Scientist: The target is a bacterial DUF86 domain-containing protein, with this sequence: MSETHNEARYCRRHIQDMIDYCQKVLSNTEGLDHEAFSTDTLVYDATLRNLELIGEAAIHIPGDLRDAHPEIYWRRFIATRNRLVHGYWGIDDDVIWDVIRTDVPRLLPELRNLLNEVNKESG

The starting nanobody is: QVKLEESGGGLVQAGGSLRLSCAASERTVIKYPMAWFRQAPGAEREFVAVIKGSSGRTYYADSVKGRFTISRDNAKVTVYLQMNNLKREDTAVYFCAVKKKIGALSSPEAYGYWGQGTQVTVSS

The predicted pose of the binder on its target:
């Protein structure tokens, strides 16, 4: 296999992973208010894991592709992942709730657009 | 090191009221969520109520909503739990705690500083 096919396939995989994790965040928190999310241990833990995985997949997308798409808040999701991985108690659930309700819904359509662009360019 | 001292527990008849207090040794704790948990004999520690440091927003376990009120006096660095219309199932040791880790507000594992506990006993 050529390196170009492997690189495109690798990139598409991580973009698709981000889309899938965004969908899980939205589906798992559907219909919850802030209180319900913040006090349901199972939903809370599952959602934080998916937020962590969004940022992890973002790290693996090539830097030049990320730079070409500044409409996507790459740094915000990577920073969220870094805080969650370290168990850093400086991030509170108000911040997490805002990521769920504002940033993830905004991210999902932009990722779909990016995936379509990557698919067209690679044929 | 943060020290938490609970007080105000005791014996009370069903339908009665108690007010628990939790005094903290360091003012820095007021910026973090502070919560009450309770533990009955042979049971796991159960979330009761929390007050958030940044917003002052409060959340309650379903079993105590409408009967218990958490509040905080920032000048005294003290958290209160006003318990009204007490029921036999409210009998437990009540613990004050400060959240230290990322985790649900209701998860005991997210709390790093704990008081010694104060006994509340509700007689029928």
């Amino acid at each position: 296999m050529s390196e170009t096919h492997n690189e495109a396939r690798y990139c598409r995989r991580h973009i698709q992973d981000m889309i899938d994790y965004c969908q899980k965040v939205l589906s798992n928190t559907e219909g919850l208010d802030h209180e319900a999310f913040s006090t349901d241990t199972l939903v809370y833990d599952a959602t934080l894991r998916n937020l962590e995985l969004i940022g992890e997949a973002a790290i693996h997308i090539p830097g030049d592709l990320r730079d070409a798409h500044p409409e996507i808040y790459w740094r915000r999701f990577i920073a969220t992942r870094n805080r969650l991985v370290h168990g850093y108690w400086g991030i509170d659930d108000d911040v997490i709730w805002d990521v769920i309700r504002t940033d993830v819904p905004r991210l999902l359509p932009e990722l779909r657009n990016l995936l379509n662009e990557v698919n067209k360019e690679s044929g | 090191q943060v020290k938490l001292e609970e007080s105000g527990g005791g014996l009370v008849q069903a339908g009665g009221s108690l007010r628990l207090s939790c005094a903290a040794s360091e003012r820095t704790v007021i910026k973090y969520p502070m919560a009450w948990f309770r533990q009955a004999p042979g049971a796991e520690r159960e979330f009761v109520a929390v007050i958030k440091g940044s917003s002052g927003r409060t959340y309650y376990a379903d079993s105590v909503k409408g009967r218990f009120t958490i509040s905080r006096d920032n000048a005294k660095v003290t958290v209160y739990l006003q318990m009204n219309n007490l029921k036999r199932e409210d009998t437990a040791v009540y613990f004050c705690a400060v959240k230290k880790k990322i985790g649900a507000l209701s998860s005991p594992e997210a709390y790093g500083y704990w008081g010694q506990g104060t006994q509340v006993t509700v007689s029928s």

Colleague: All structures and binding effects here are computed predictions, not measurements.

Scientist: Numbering straight along each chain, what does K101R/S107I do in the binder's CDR3? Lys101 has no steady partner, and Ser107 grazes the target's Thr41.

Colleague: Predicted affinity is much lower. The variant has no reliable placement on the target, so neither substitution can be singled out.

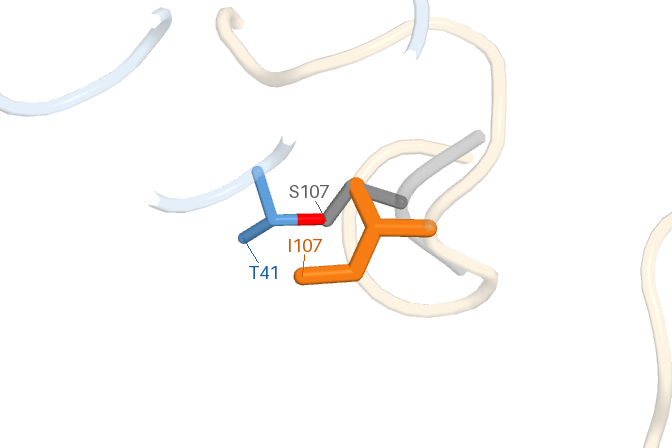
S107I beside Thr41, with the old side chain gray, the new one orange and target residues blue. In every panel, a dashed line is a polar contact in that particular model; the text counts only contacts that most of the models share.

Scientist: And Y59L/S106R? Tyr59, in CDR2, rests against the target's Glu35, while Ser106 contacts its Thr39 and hydrogen-bonds to that residue's backbone.

Colleague: It comes out far behind in the prediction, with no convincing binding mode. Losing the ring or crowding Thr39 with a long arginine could each be responsible.

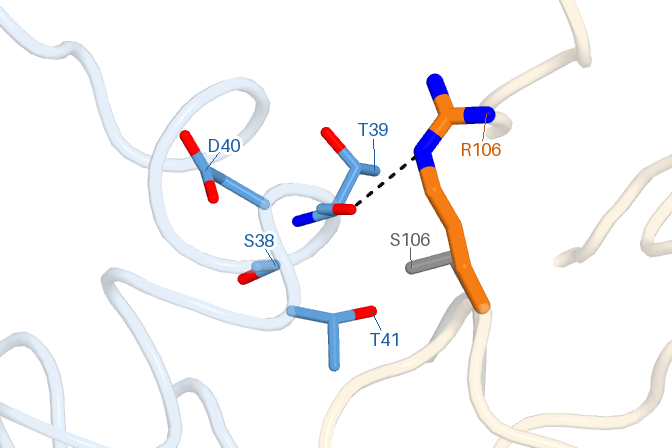
S106R with target residues Ser38 to Thr41.

Scientist: What about S54D/R57K in CDR2? Both original residues brush the target's Asp94, and Ser54 also its Asp92.

Colleague: Predicted affinity is essentially unchanged, so the starting design stays. Lys57 finds no steady partner, and Asp54 puts a negative charge near the target's Asp92, an unpromising match between like charges.

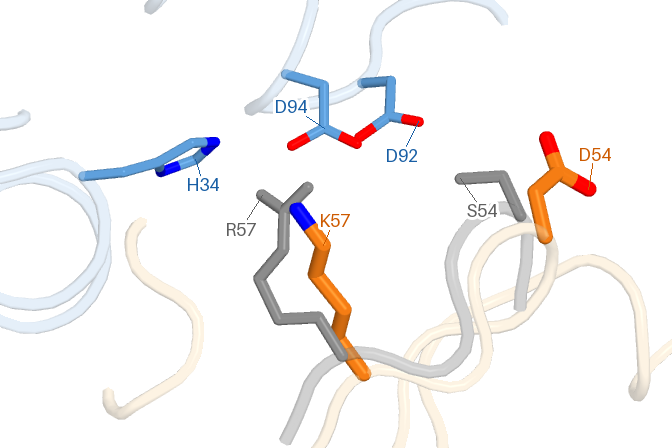
S54D/R57K with the target's His34, Asp92 and Asp94.

Scientist: How does Y32N/S107N fare? Tyr32, in CDR1, lies against the target's Trp89, and Ser107 only skims its Thr41.

Colleague: The modelled interaction gets stronger, making this the best design so far. Asn32 has no steady contact, but Asn107 settles against Thr41. Its slightly longer polar side chain may reach better, though the two substitutions aren't separated.

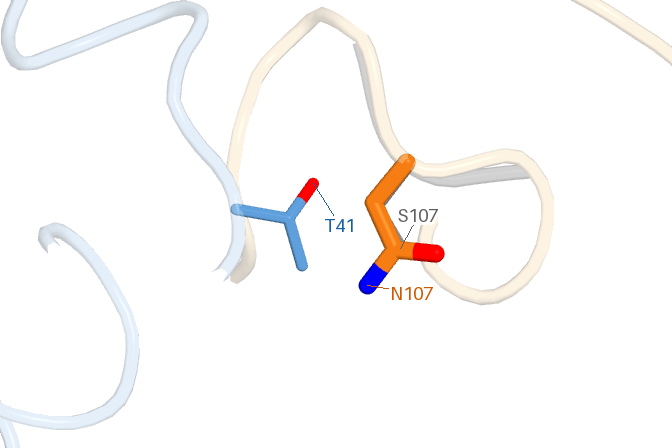
S107N beside the target's Thr41.

Scientist: Building on that, what about S106T? Ser106 touches the target's Thr39 and bonds to its backbone.

Colleague: That is predicted to diminish binding. Thr106 keeps both interactions, while elsewhere the binder's Lys52 loses a salt bridge to the target's Asp92. The local contacts don't explain the decline.

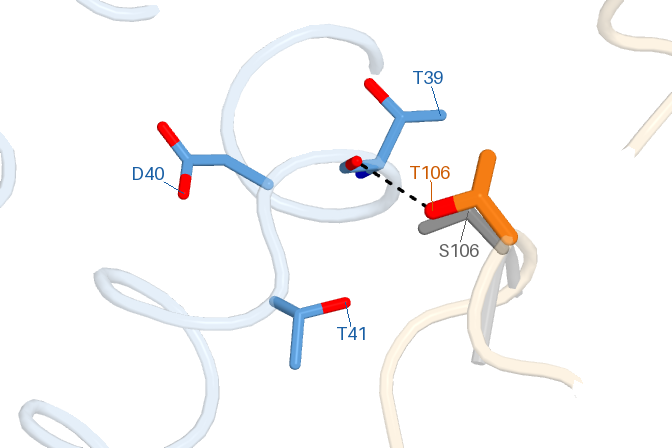
S106T with the target's Thr39, Asp40 and Thr41.

Scientist: And K31I/A104L? Lys31, in CDR1, has no stable contact, while Ala104, in CDR3, nestles against the target's Thr41 and Tyr44.

Colleague: The modelled interaction gets much weaker, and the placement becomes uncertain. Leucine may be too large for alanine's space, although Ile31 could contribute.

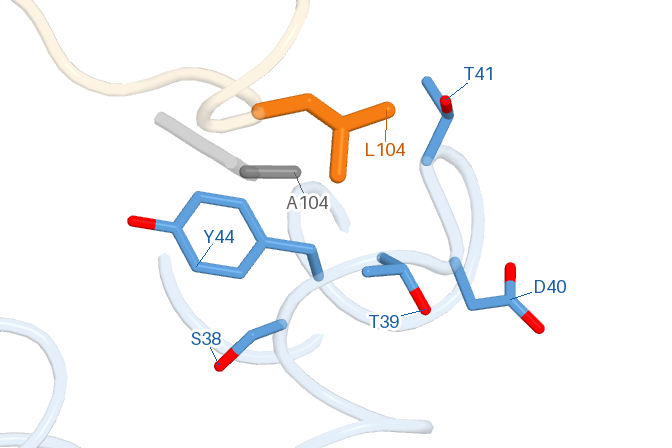
A104L with the target's Ser38 to Thr41 and Tyr44.

Scientist: What happens with K101T/A104G? Lys101 lightly touches the target's Trp89, and Ala104 meets its Thr41 and Tyr44.

Colleague: This falls far behind in the prediction, without a dependable pose. Glycine removes the contacting methyl group and makes the loop more flexible, which may matter, but Thr101 comes with it.

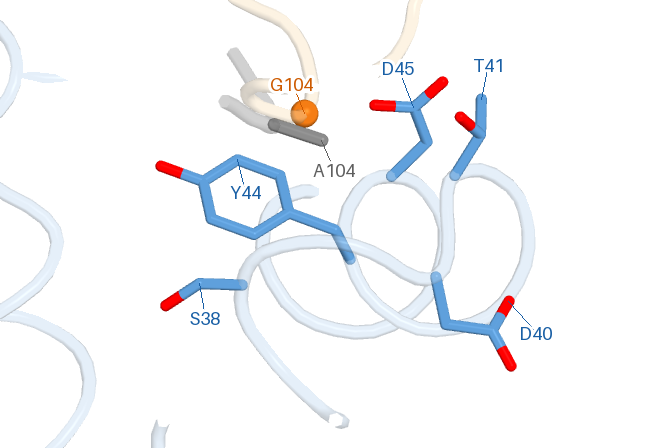
A104G with target residues including Thr41 and Tyr44.

Scientist: How about I102N/A104L? Ile102 lies against the target's Leu84, Gly87 and Ile91, and Ala104 against its Thr41 and Tyr44.

Colleague: Predicted affinity drops sharply, and no clear pose emerges. Leu104 is again a suspect, so this says little about asparagine at 102.

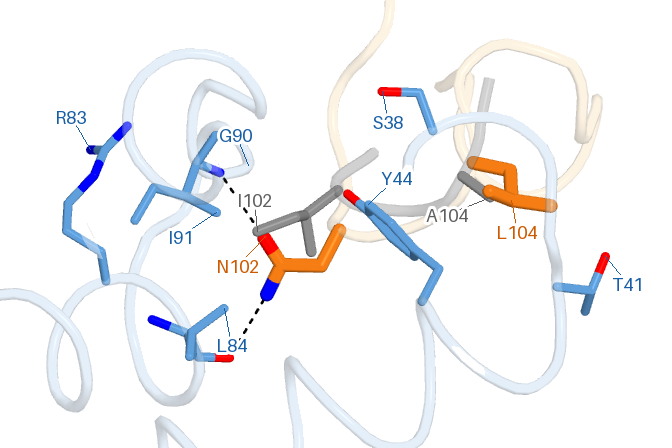
I102N/A104L with target residues including Thr41, Tyr44, Leu84 and Ile91.

Scientist: And I102D/S106T? Ile102 meets the target's Leu84, Gly87 and Ile91, while Ser106 bonds to the backbone of its Thr39.

Colleague: The pair is predicted to boost binding greatly and becomes the best design so far. Asp102 contacts the target's Leu48 and Gly90 and hydrogen-bonds to the backbone of its Ile91. Thr106 keeps serine's interactions, and the binder's Tyr113 gains contact with the target's Trp89. Since S106T alone was unfavorable, Asp102 is the likelier cause, perhaps because its carboxylate can accept a backbone hydrogen bond that isoleucine's side chain cannot.

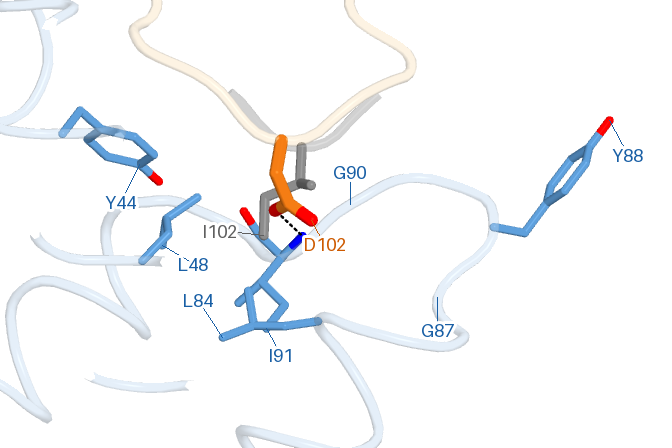
I102D with target residues including Leu48, Leu84, Gly90 and Ile91.

Scientist: From there, what does A104I/T106R do? Ala104 now touches the target's Thr39, Thr41 and Tyr44, and Thr106 bonds to the Thr39 backbone.

Colleague: The modelled interaction becomes far weaker, with no trustworthy placement. Both substitutions add bulk near Thr39, and either might push the loop away.

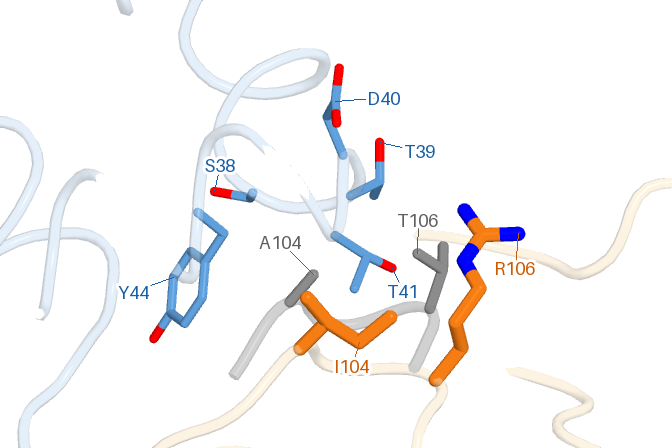
A104I/T106R with the target's Ser38 to Thr41 and Tyr44.

Scientist: And D102P/L105F? Asp102 bonds to the backbone of the target's Ile91, while Leu105 leans on its Ser38 and shares a backbone-to-backbone hydrogen bond with it.

Colleague: Predicted affinity is far lower, and the pose is unresolved. Proline lacks the carboxylate and constrains the loop, while phenylalanine needs more room. Either could be the problem.

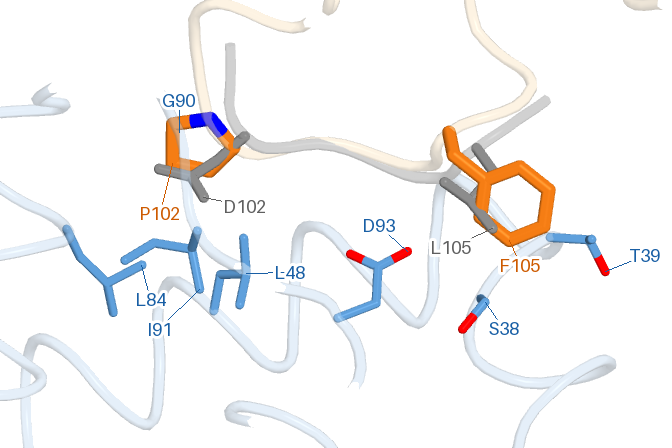
D102P/L105F with target residues including Ser38, Leu48, Gly90 and Ile91.

Scientist: What about V98I/N107Q, both in CDR3? Val98 grazes the target's Trp89, and Asn107 sits against its Thr41.

Colleague: It comes out a long way behind in the prediction. Each side chain grows by just one carbon, which might upset a close fit, but without a reliable pose the cause is unclear.

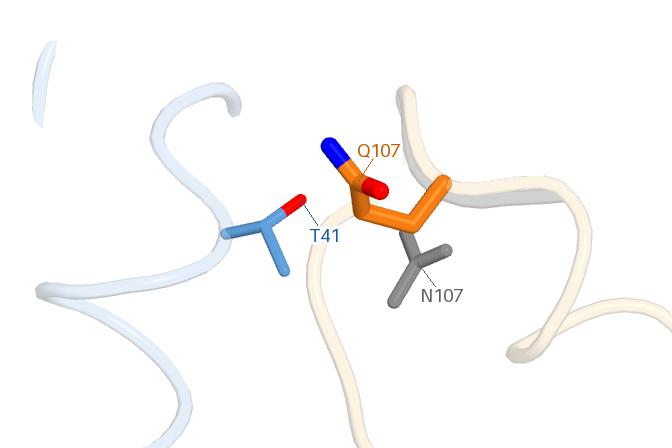
N107Q beside the target's Thr41, with the variant laid onto the earlier design's pose.

Scientist: How does V29I/L105I fare? Val29, in CDR1, brushes the target's Trp89, and Leu105 contacts its Ser38 and bonds to that backbone.

Colleague: It is predicted to diminish binding severely. Yet Ile29 rests against Trp89, and Ile105 keeps the Ser38 interactions while also reaching the target's Thr39. The binder's Lys100 and Tyr113 even gain hydrogen bonds to the target's Tyr88. These added contacts leave the loss unexplained.

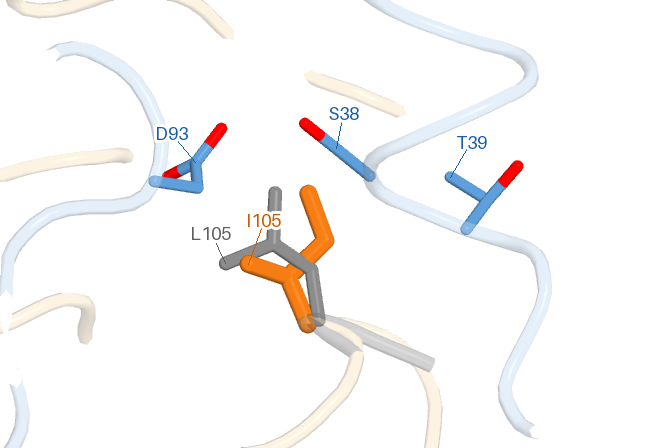
L105I with the target's Ser38, Thr39 and Asp93.

Scientist: And K101Y? At this stage Lys101 just skims the target's Gly90.

Colleague: It comes out ahead in the prediction and is now the best design so far. Tyr101 also only grazes Gly90. The binder's Lys100 gains a hydrogen bond to the backbone of the target's Tyr88, while its Lys52 loses the salt bridge to the target's Asp92. The benefit may be indirect, through the loop's shape.

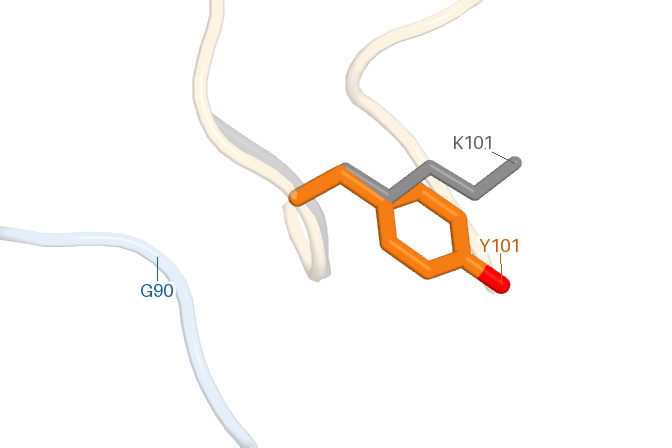
K101Y beside the target's Gly90.

Scientist: What does S54A/A104L do to that design? Ser54 now hydrogen-bonds to the target's Asp92, and Ala104 fits against its Thr39, Thr41 and Tyr44.

Colleague: Predicted affinity falls steeply, with no credible placement. Alanine lacks serine's bonding hydroxyl, and leucine may again crowd position 104.

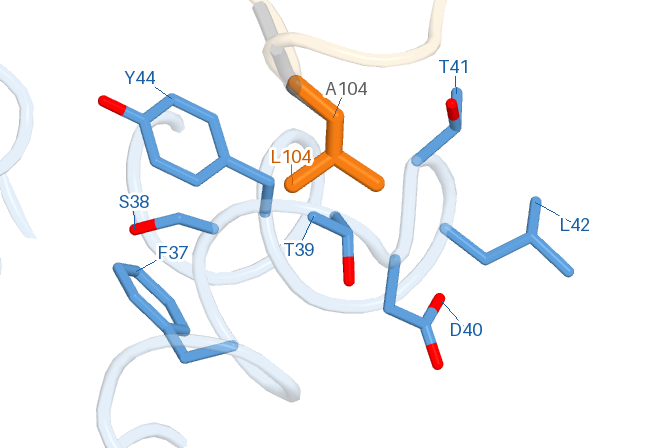
A104L with target residues including Thr39, Thr41 and Tyr44, with the variant laid onto the earlier design's pose.

Scientist: What about D102Y? Asp102 touches the target's Leu48 and Gly90 and bonds to the backbone of its Ile91.

Colleague: The modelled interaction gets much weaker. Tyr102 contacts the target's Leu48, Arg83, Leu84 and Gly87, but the Ile91 bond disappears. The binder's Lys100 also loses its bond to the target's Tyr88 and its packing with Tyr88 and Trp89. The large ring probably shifts the loop.

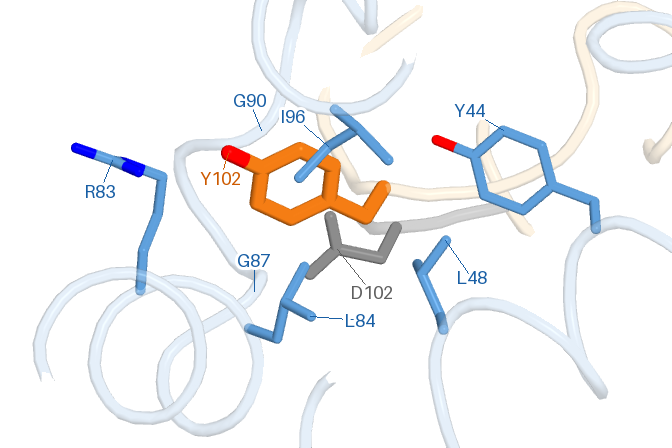
D102Y with target residues including Leu48, Arg83, Leu84 and Gly87.

Scientist: And A104W? Ala104 sits against the target's Thr39, Thr41 and Tyr44.

Colleague: That lands far behind in the prediction, with no reliable pose. As a lone substitution, it is the clearest sign that this spot probably lacks room for bulk.

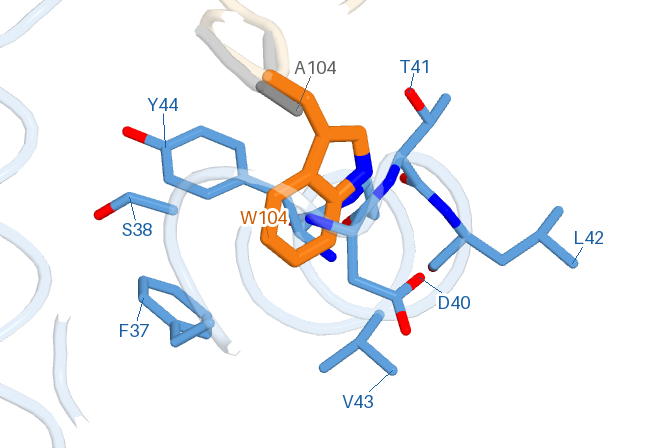
A104W with target residues including Thr41 and Tyr44, with the variant laid onto the earlier design's pose.

Scientist: Which design is best overall?

Colleague: The one carrying Y32N/K101Y/I102D/S106T/S107N. Its predicted affinity is far higher than the starting design's, and its interface is modelled confidently.

Its sequence is: QVKLEESGGGLVQAGGSLRLSCAASERTVIKNPMAWFRQAPGAEREFVAVIKGSSGRTYYADSVKGRFTISRDNAKVTVYLQMNNLKREDTAVYFCAVKKYDGALTNPEAYGYWGQGTQVTVSS

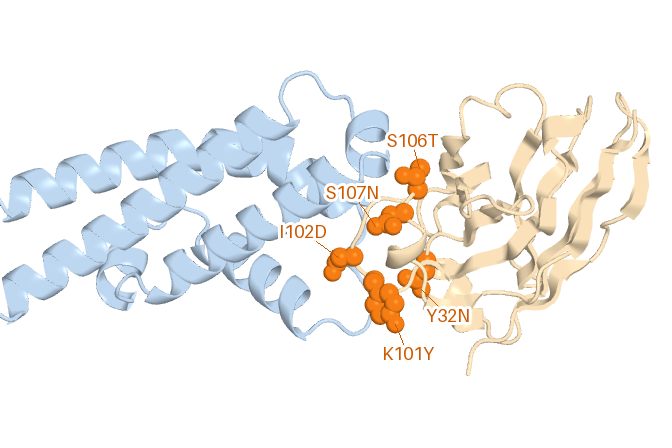
The final complex, with the target pale blue, the binder pale orange and side chains that differ from the start as orange spheres.

Scientist: So what does this target want from a binder?

Colleague: The predictions favor a close-fitting CDR3 that hydrogen-bonds to the target's backbone: Lys100 to Tyr88 and Gly90, Asp102 to Ile91, Leu105 to Ser38, and Thr106 to Thr39. They favor a short, acidic side chain at 102, alanine's small methyl at 104, leucine at 105 and a small hydroxyl-bearing residue at 106. Tyrosine beats lysine at 101, and asparagine at 107 reaches the target's Thr41.

Around that loop, the binder's Asn32, Lys100 and Tyr113 contact the target's Trp89. The target's acidic residues meet positive or polar partners: Asp93 and Asp94 pair with Lys52, Asp92 with Ser54, and Glu35 with the framework's Lys65 and with Tyr59.

The predictions argue most clearly against large aromatics at 102 and 104. Other replacements of Ala104, and arginine at 106, also look unfavorable, though they appear only alongside other substitutions.